Nanobody substitutions against an Actinomyces ribonuclease P protein

The target was the ribonuclease P protein component from Actinomyces: MLDAAHRLLRGDDFSSAVRTGARSGSRRLVLHYRAGESGDHAPALVGVVVPKKQVPLATHRNRIKRRVRAIMAERLDGLQPGSRLVIRGLAGADGASSADLARDIDRLLDRCRRLAAQGRRR

The starting nanobody, numbered sequentially rather than by an antibody scheme, was: EVQLVESGGGLVQAGGFLRLSCELRGSSFSFGVMAWFRQAPGKEREFVAGMAWKTIYAEFVKGRFTISRDNAKSTVYLQMSSLKPEDTAIYFCARVVKLRNIDWVGGAKYWGRGTQVTVSS

Predicted complex (target, then binder):
Amino acid sequence: MLDAAHRLLRGDDFSSAVRTGARSGSRRLVLHYRAGESGDHAPALVGVVVPKKQVPLATHRNRIKRRVRAIMAERLDGLQPGSRLVIRGLAGADGASSADLARDIDRLLDRCRRLAAQGRRR
Amino acid sequence: EVQLVESGGGLVQAGGFLRLSCELRGSSFSFGVMAWFRQAPGKEREFVAGMAWKTIYAEFVKGRFTISRDNAKSTVYLQMSSLKPEDTAIYFCARVVKLRNIDWVGGAKYWGRGTQVTVSS
Repeated sequence: MLDAAHRLLRGDDFSSAVRTGARSGSRRLVLHYRAGESGDHAPALVGVVVPKKQVPLATHRNRIKRRVRAIMAERLDGLQPGSRLVIRGLAGADGASSADLARDIDRLLDRCRRLAAQGRRR
Repeated sequence: EVQLVESGGGLVQAGGFLRLSCELRGSSFSFGVMAWFRQAPGKEREFVAGMAWKTIYAEFVKGRFTISRDNAKSTVYLQMSSLKPEDTAIYFCARVVKLRNIDWVGGAKYWGRGTQVTVSS
């Protein structure tokens, strides 16, 4: 489970990752990733949003969020300190297995990190 | 289901070298925190080397072992050189999911079965 120290809770952090971070997407998820700066020791932060327009049922949105957070809990220490990650759940995430979501997350996050290292957003 | 498969262990003379391999199956490797541990008879399992956002080595290993990864093969390696008899142990690969106060053993969730390394004098 993703503990509170690693949850991205502030709107400013959300905006920063979305507006300035690298972006990568699939049919199930969109990731926005901003790498931490050298010398930053703050915990990596992860935010998960599932828009009502994408997934109308609240119980389904909560299930997707729980699964994505559990997946990220096992990956946090692979992220550079100071990193900010926003994961947006799309309609394709509804009904997707945790294994499918994890494969998407790993592929998309790898792409985001490569883009960030190159100074690219897309 | 996560599976870890070690290979590359064996018998080698002091001063020799070995390359251990660990293949991760059933999960993506790219953002996994992977580590090598070892356990000699009658001793507790101890951290050897880890690959998180950067590489980290136990104090006793500096300069002799190198951890690396090949994302395409979902494999992590431990290149061991200048081996000593005291390096004799079963070497384990693990997927580490939480690092609390540099507690690599406590953070390891998925373990391989281990590969024996024996260094003769």

All structures and binding effects described here were computed, and none was measured in an experiment.

The first mutant combined p.Gly32Leu in the binder's CDR1 loop with p.Ile56Tyr in CDR2. Neither original residue had assignable contacts, since the starting nanobody could not be placed reliably. On this prediction, the pair would make binding far stronger. Leu32 lay against target Glu74 and Arg75, while Tyr56 made no lasting contact. Leucine probably supplied a nonpolar surface for the hydrocarbon stems of those charged residues, although neither substitution was tested alone. Both were carried forward as the working design.

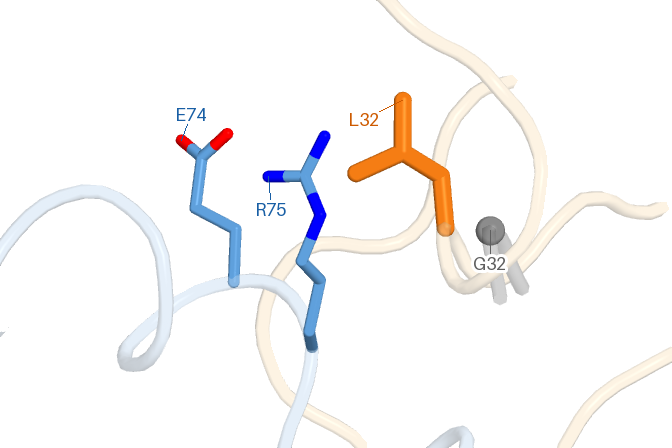
Binder p.Gly32Leu beside target Glu74 and Arg75, with the old residue gray, the new one orange and target residues blue. Dashes in these pictures mark polar contacts in a single prediction; the discussion ignores those that don't recur across predictions.

The next mutant paired p.Ser28Ala and p.Phe31Leu in CDR1. Ser28 had hydrogen-bonded to target Asp106, made a backbone hydrogen bond to Arg75 and rested against Ala102 and Arg103. Phe31 had covered target Arg75, Leu79, Asp106, Leu109, Asp110 and Arg113. The predicted result: a worse binder. Ala28 only grazed target Asp106, Leu31 kept just Leu109 and Arg113, and binder Phe29 and Ser30 lost their backbone hydrogen bonds to Asp106. The missing hydroxyl or the missing ring could have loosened the loop.

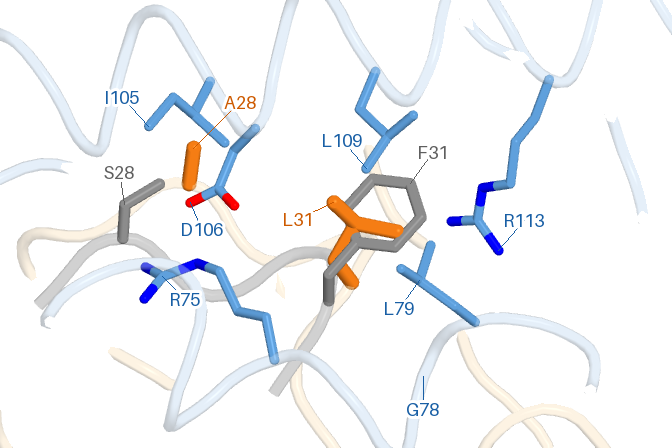
Binder p.Ser28Ala and p.Phe31Leu with target residues including Arg75, Asp106, Leu109 and Arg113.

Alone, p.Ser28Asn replaced the serine that linked target Arg75 and Asp106. Predicted affinity showed a large decline from the working design. Asn28 leaned on Asp106 without a hydrogen bond, and the neighboring binder backbone also lost its bonds to that aspartate. The larger amide apparently could not reproduce serine's close fit.

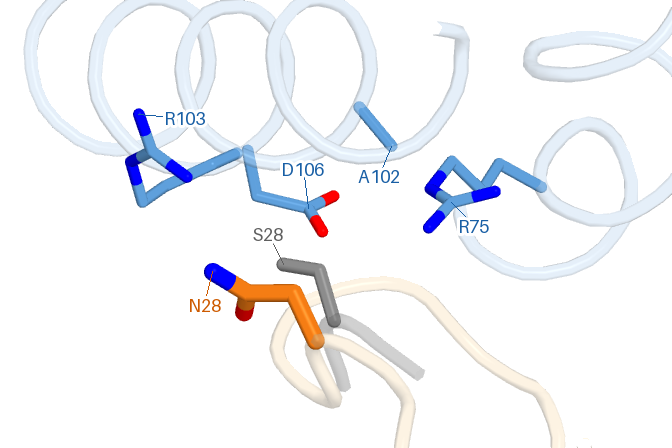
Binder p.Ser28Asn with target Arg75, Ala102, Arg103 and Asp106.

Another mutant removed that serine side chain with p.Ser28Gly and added p.Ala52Phe in CDR2, where alanine had brushed target Asp77 and Gly78. Here the pair sharply lowered modelled binding. Phe52 reached Asp77, but Gly28 scarcely met target Arg75 and Asp106, and binder Ser30 lost its backbone bond to Asp106. A more flexible CDR1 or added bulk in CDR2 may have been responsible.

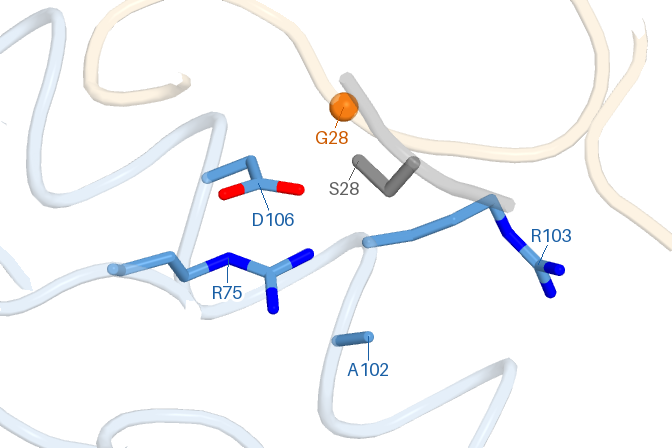
Binder p.Ser28Gly with target Arg75, Ala102, Arg103 and Asp106.

With p.Ser28Asp, an acid replaced the serine bonded to target Asp106. By the prediction, this would make binding much weaker. The binder shifted, leaving Asp28 in marginal contact with target Asp106 and Arg107, while binder Ser30 traded Asp106 for a hydrogen bond to Asp110. Repulsion between the aspartates was a likely cause.

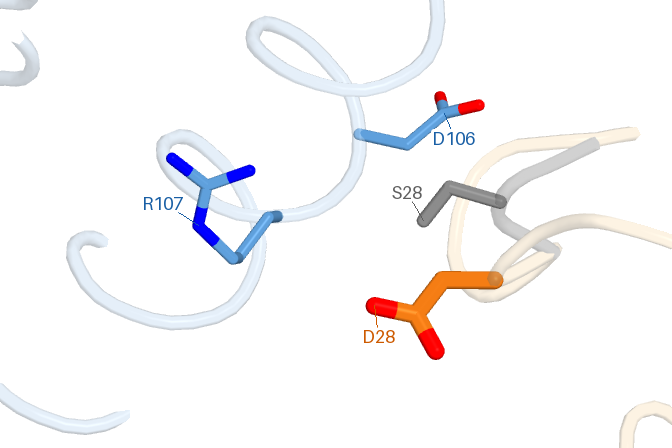
Binder p.Ser28Asp near target Asp106 and Arg107, with the old binder overlaid on the new pose.

The CDR1 substitutions p.Phe29Ile and p.Ser30Arg altered residues whose backbones had bonded to target Asp106. The computed verdict: a poorer binder. Arg30 formed a salt bridge with target Asp110, but the backbone bonds disappeared, Ile29 had no stable partner, and binder Ser28 came off target Ala102 and Arg103. The new charge pair seemingly did not repay the disturbance of the loop.

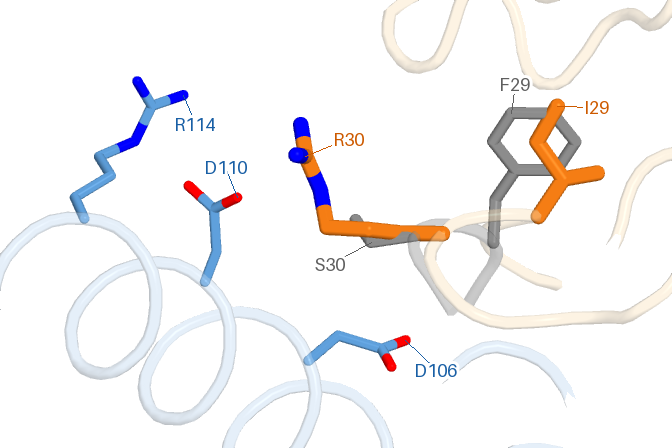
Binder p.Phe29Ile and p.Ser30Arg with target Asp106, Asp110 and Arg114.

Next came p.Leu32Val with p.Leu99Phe. Leu32 had rested on target Glu74 and Arg75, and Leu99, in CDR3, had met target Asp77 through packing and a backbone hydrogen bond. Expected affinity fell far below that of the working design. Phe99 preserved those interactions, whereas Val32 hardly reached Glu74 and binder Ser28 lost contacts. This suggested that valine was too short, without excluding an effect of Phe99.

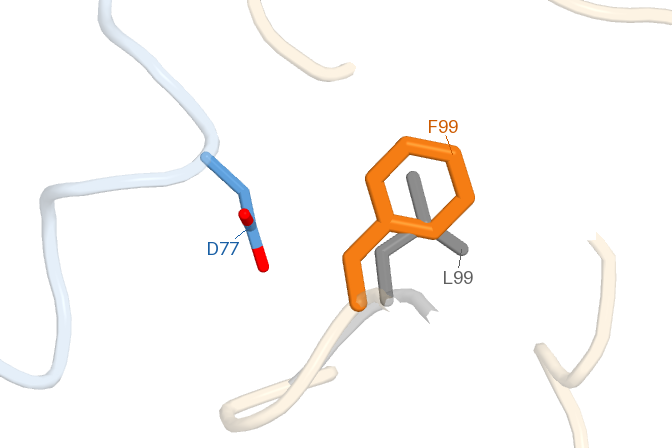
Binder p.Leu99Phe beside target Asp77.

The single substitution p.Leu32Phe enlarged the side chain lying on target Glu74 and Arg75. Here predicted binding held about steady, and the working design kept leucine. Phe32 packed against target Asp106 instead. Binder Ser28 lost contacts, but Ser30 gained a hydrogen bond to target Asp110, and binder Arg95 gained one to the target Glu74 backbone. The gains and losses may have balanced.

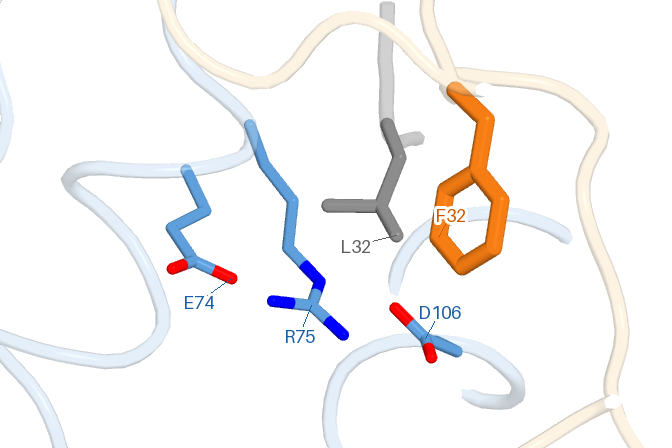
Binder p.Leu32Phe with target Glu74, Arg75 and Asp106.

In another pairing, p.Leu32Val shortened the same leucine while p.Asn101Asp changed a CDR3 residue with no persistent target contact. On this prediction, the pair would weaken binding greatly. Val32 merely skimmed target Arg75, Asp101 stayed unengaged, and binder Ser30 lost its backbone bond to target Asp106. Reduced packing by valine was again plausible, although the added charge was not tested separately.

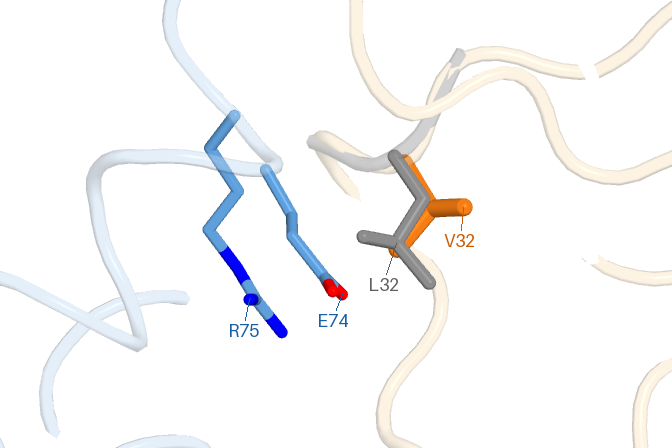
Binder p.Leu32Val with target Glu74 and Arg75.

The substitutions p.Leu32Gln and p.Val33Ala changed that leucine and its CDR1 neighbor, which had lain against target Asp77. The modelled outcome: a much worse binder. Gln32 only brushed target Glu74 and Arg75, and Ala33 did little more at Asp77. A polar amide and a shortened side chain probably left too little nonpolar surface to seat the loop.

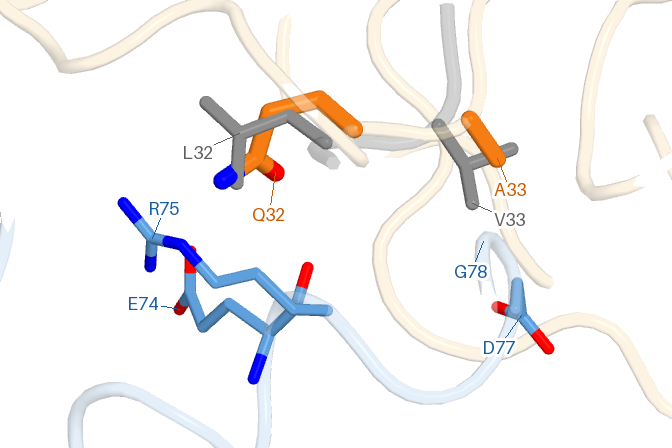
Binder p.Leu32Gln and p.Val33Ala with target Glu74, Arg75, Asp77 and Gly78.

A further mutant joined p.Phe31Leu, at the ring spanning the target patch around Leu79 and Leu109, with p.Leu99Asp, at the CDR3 contact with target Asp77. Computed affinity declined steeply from the working design. Leu31 retained target Arg75, Asp106 and Leu109, while Asp99 left Asp77 and sat near target Asp3. Thinner packing and like-charge repulsion could both have contributed.

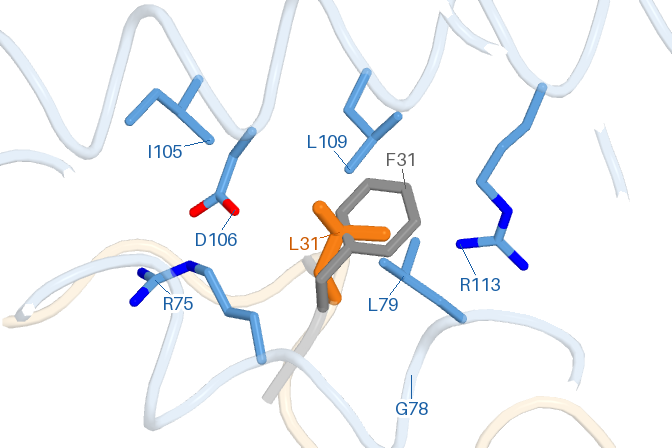
Binder p.Phe31Leu with target residues including Arg75, Leu79, Asp106 and Leu109.

With p.Ser28Pro, a rigid ring replaced the serine that had bonded to target Arg75 and Asp106 and touched Ala102 and Arg103. Here the substitution lowered predicted binding. Pro28 kept the packing but not the hydrogen bonds, which may explain why it trailed serine yet cost less than asparagine or aspartate.

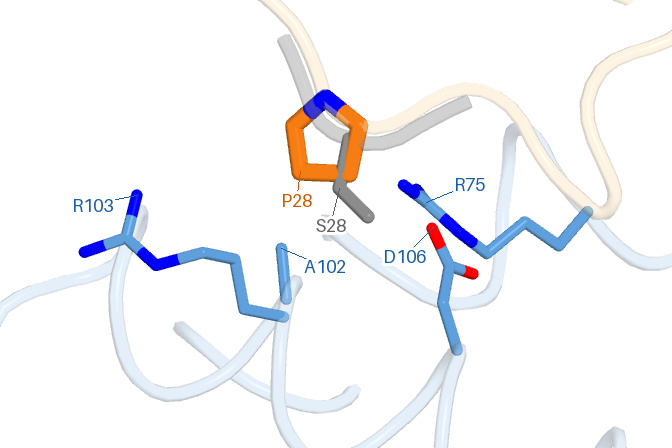
Binder p.Ser28Pro with target Arg75, Ala102, Arg103 and Asp106.

The pair p.Val33Pro and p.Lys98Arg lay near target Asp77, which Val33 had pressed against and Lys98, in CDR3, had lightly touched. According to the prediction, binding would be about the same, and neither was adopted. Pro33 maintained the packing, while Arg98 only grazed target His6 and Asp77. Compact, nonpolar proline apparently could stand in for valine.

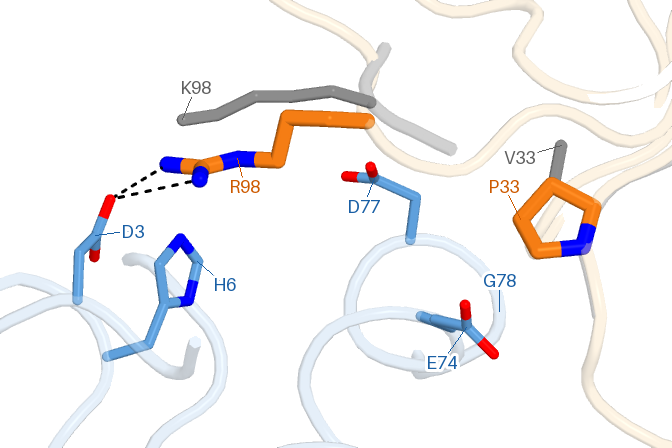
Binder p.Val33Pro and p.Lys98Arg with target residues including His6, Glu74 and Asp77.

Then p.Phe31Asp replaced the ring lying over target Leu109, Asp106 and Asp110, while p.Leu99Phe changed the leucine at target Asp77. The forecast: a far worse binder. No reliable placement emerged, so new contacts could not be assigned. An acid was probably ill suited to a patch of leucines and aspartates, though Phe99 may have shared responsibility.

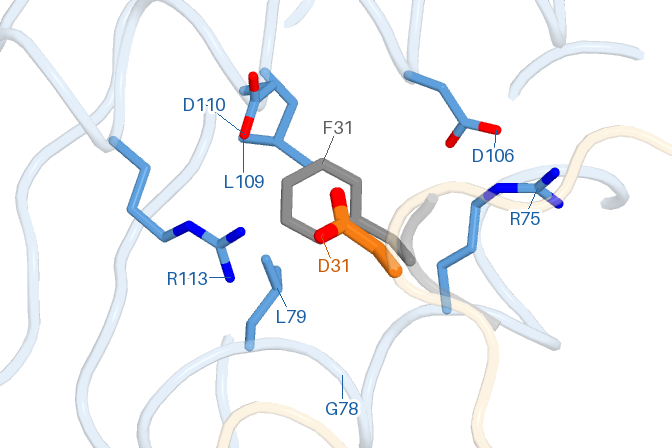
Binder p.Phe31Asp, overlaid on the working design's pose, with target residues including Leu79, Asp106, Leu109 and Asp110.

By itself, p.Phe31Leu removed the same broadly packed ring. Modelled affinity dropped below that of the working design. Leu31 held only target Arg75 and Leu109, and binder Ser28 and Phe29 lost backbone hydrogen bonds. This isolated the value of phenylalanine, whose broad face probably both covered the patch and positioned the adjoining backbone.

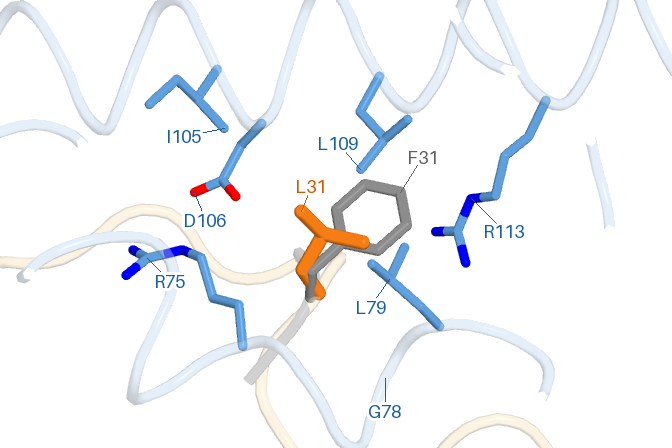
Binder p.Phe31Leu with target residues including Arg75, Leu79, Leu109 and Arg113.

Together, p.Leu32Gln and p.Val33Glu put polar groups where nonpolar ones had met target Glu74, Arg75 and Asp77. Here expected binding fell greatly, and the complex could not be modelled with confidence. Lost packing and repulsion between binder Glu33 and the target's acids were plausible causes, but could not be separated.

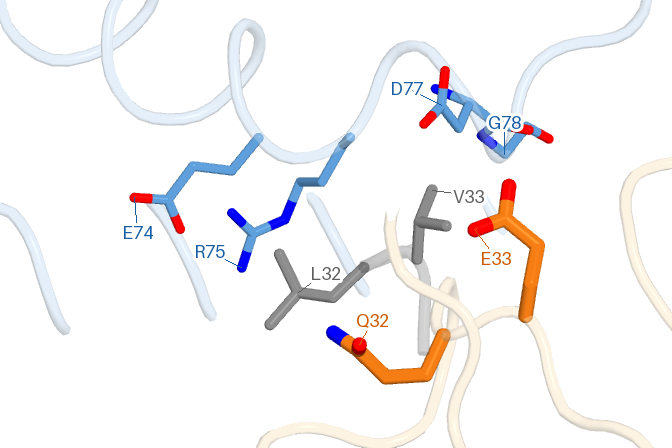
Binder p.Leu32Gln and p.Val33Glu with target Glu74, Arg75, Asp77 and Gly78.

In CDR3, p.Val96Gly removed a side chain that had made no consistent target contact. On this prediction, it would make binding stronger, and it joined the working design. The Gly96 backbone hydrogen-bonded to target Glu74, and binder Val33 gained a backbone-to-backbone bond with that residue. Binder Ser28 and Ala52 also settled against target Asp106 and Asp77, respectively. Glycine's small size and flexibility probably allowed a closer approach.

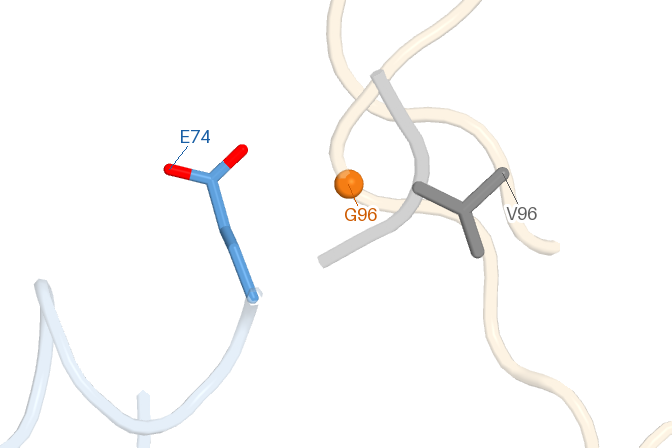
Binder p.Val96Gly beside target Glu74, with the old binder overlaid on the new pose.

On that background, p.Ser28Gly and p.Leu32Pro replaced the serine bonded to target Arg75 and Asp106 and the leucine resting on target Glu74 and Arg75. The predicted result: a much poorer binder. It had no dependable placement. Removing the hydroxyl while constraining the backbone with proline may have disrupted the shape of CDR1.

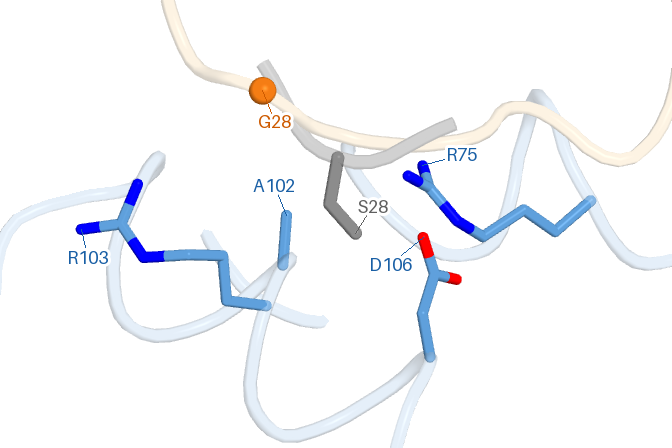
Binder p.Ser28Gly, overlaid on the working design's pose, with target Arg75, Ala102, Arg103 and Asp106.

The best design overall carried p.Gly32Leu, p.Ile56Tyr and p.Val96Gly. It had a confidently modelled interface and was predicted to bind far better than the start. Its sequence was: EVQLVESGGGLVQAGGFLRLSCELRGSSFSFLVMAWFRQAPGKEREFVAGMAWKTYYAEFVKGRFTISRDNAKSTVYLQMSSLKPEDTAIYFCARGVKLRNIDWVGGAKYWGRGTQVTVSS

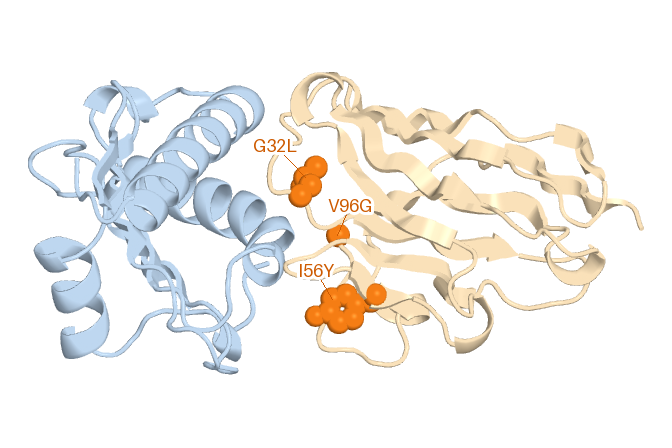
The final complex, with the target pale blue, the binder pale orange and side chains differing from the start as orange spheres.

The predictions favored a binder whose CDR1 lay across the target's helical surfaces around Arg75 and Asp106. Binder position 28 was best served by serine, small and able to hydrogen-bond, and position 31 by a broad aromatic ring. Position 32 suited a sizeable nonpolar residue, leucine or phenylalanine, and position 33 a compact one, valine or apparently proline. Glycine was preferred to valine at 96, where the backbone reached target Glu74.

The final model also drew on the binder Ser30 backbone at target Asp106, on binder Ala52 and Leu99 at target Asp77, and on a salt bridge from binder Arg95 to target Glu74. Binder Trp53 bonded backbone to backbone with target Asp77 and covered Gly78 through Pro81. Neither Arg95 nor Trp53 was varied, so their preferences remained unknown.

The predictions disfavored asparagine, aspartate or proline at binder position 28 and leucine at 31. Less certainly, because the evidence came from paired substitutions, they argued against short or polar residues at 32, acids at 31, 33 or 99 near the target's own acids, and new salt bridges gained at the expense of the CDR1 backbone's hydrogen bonds.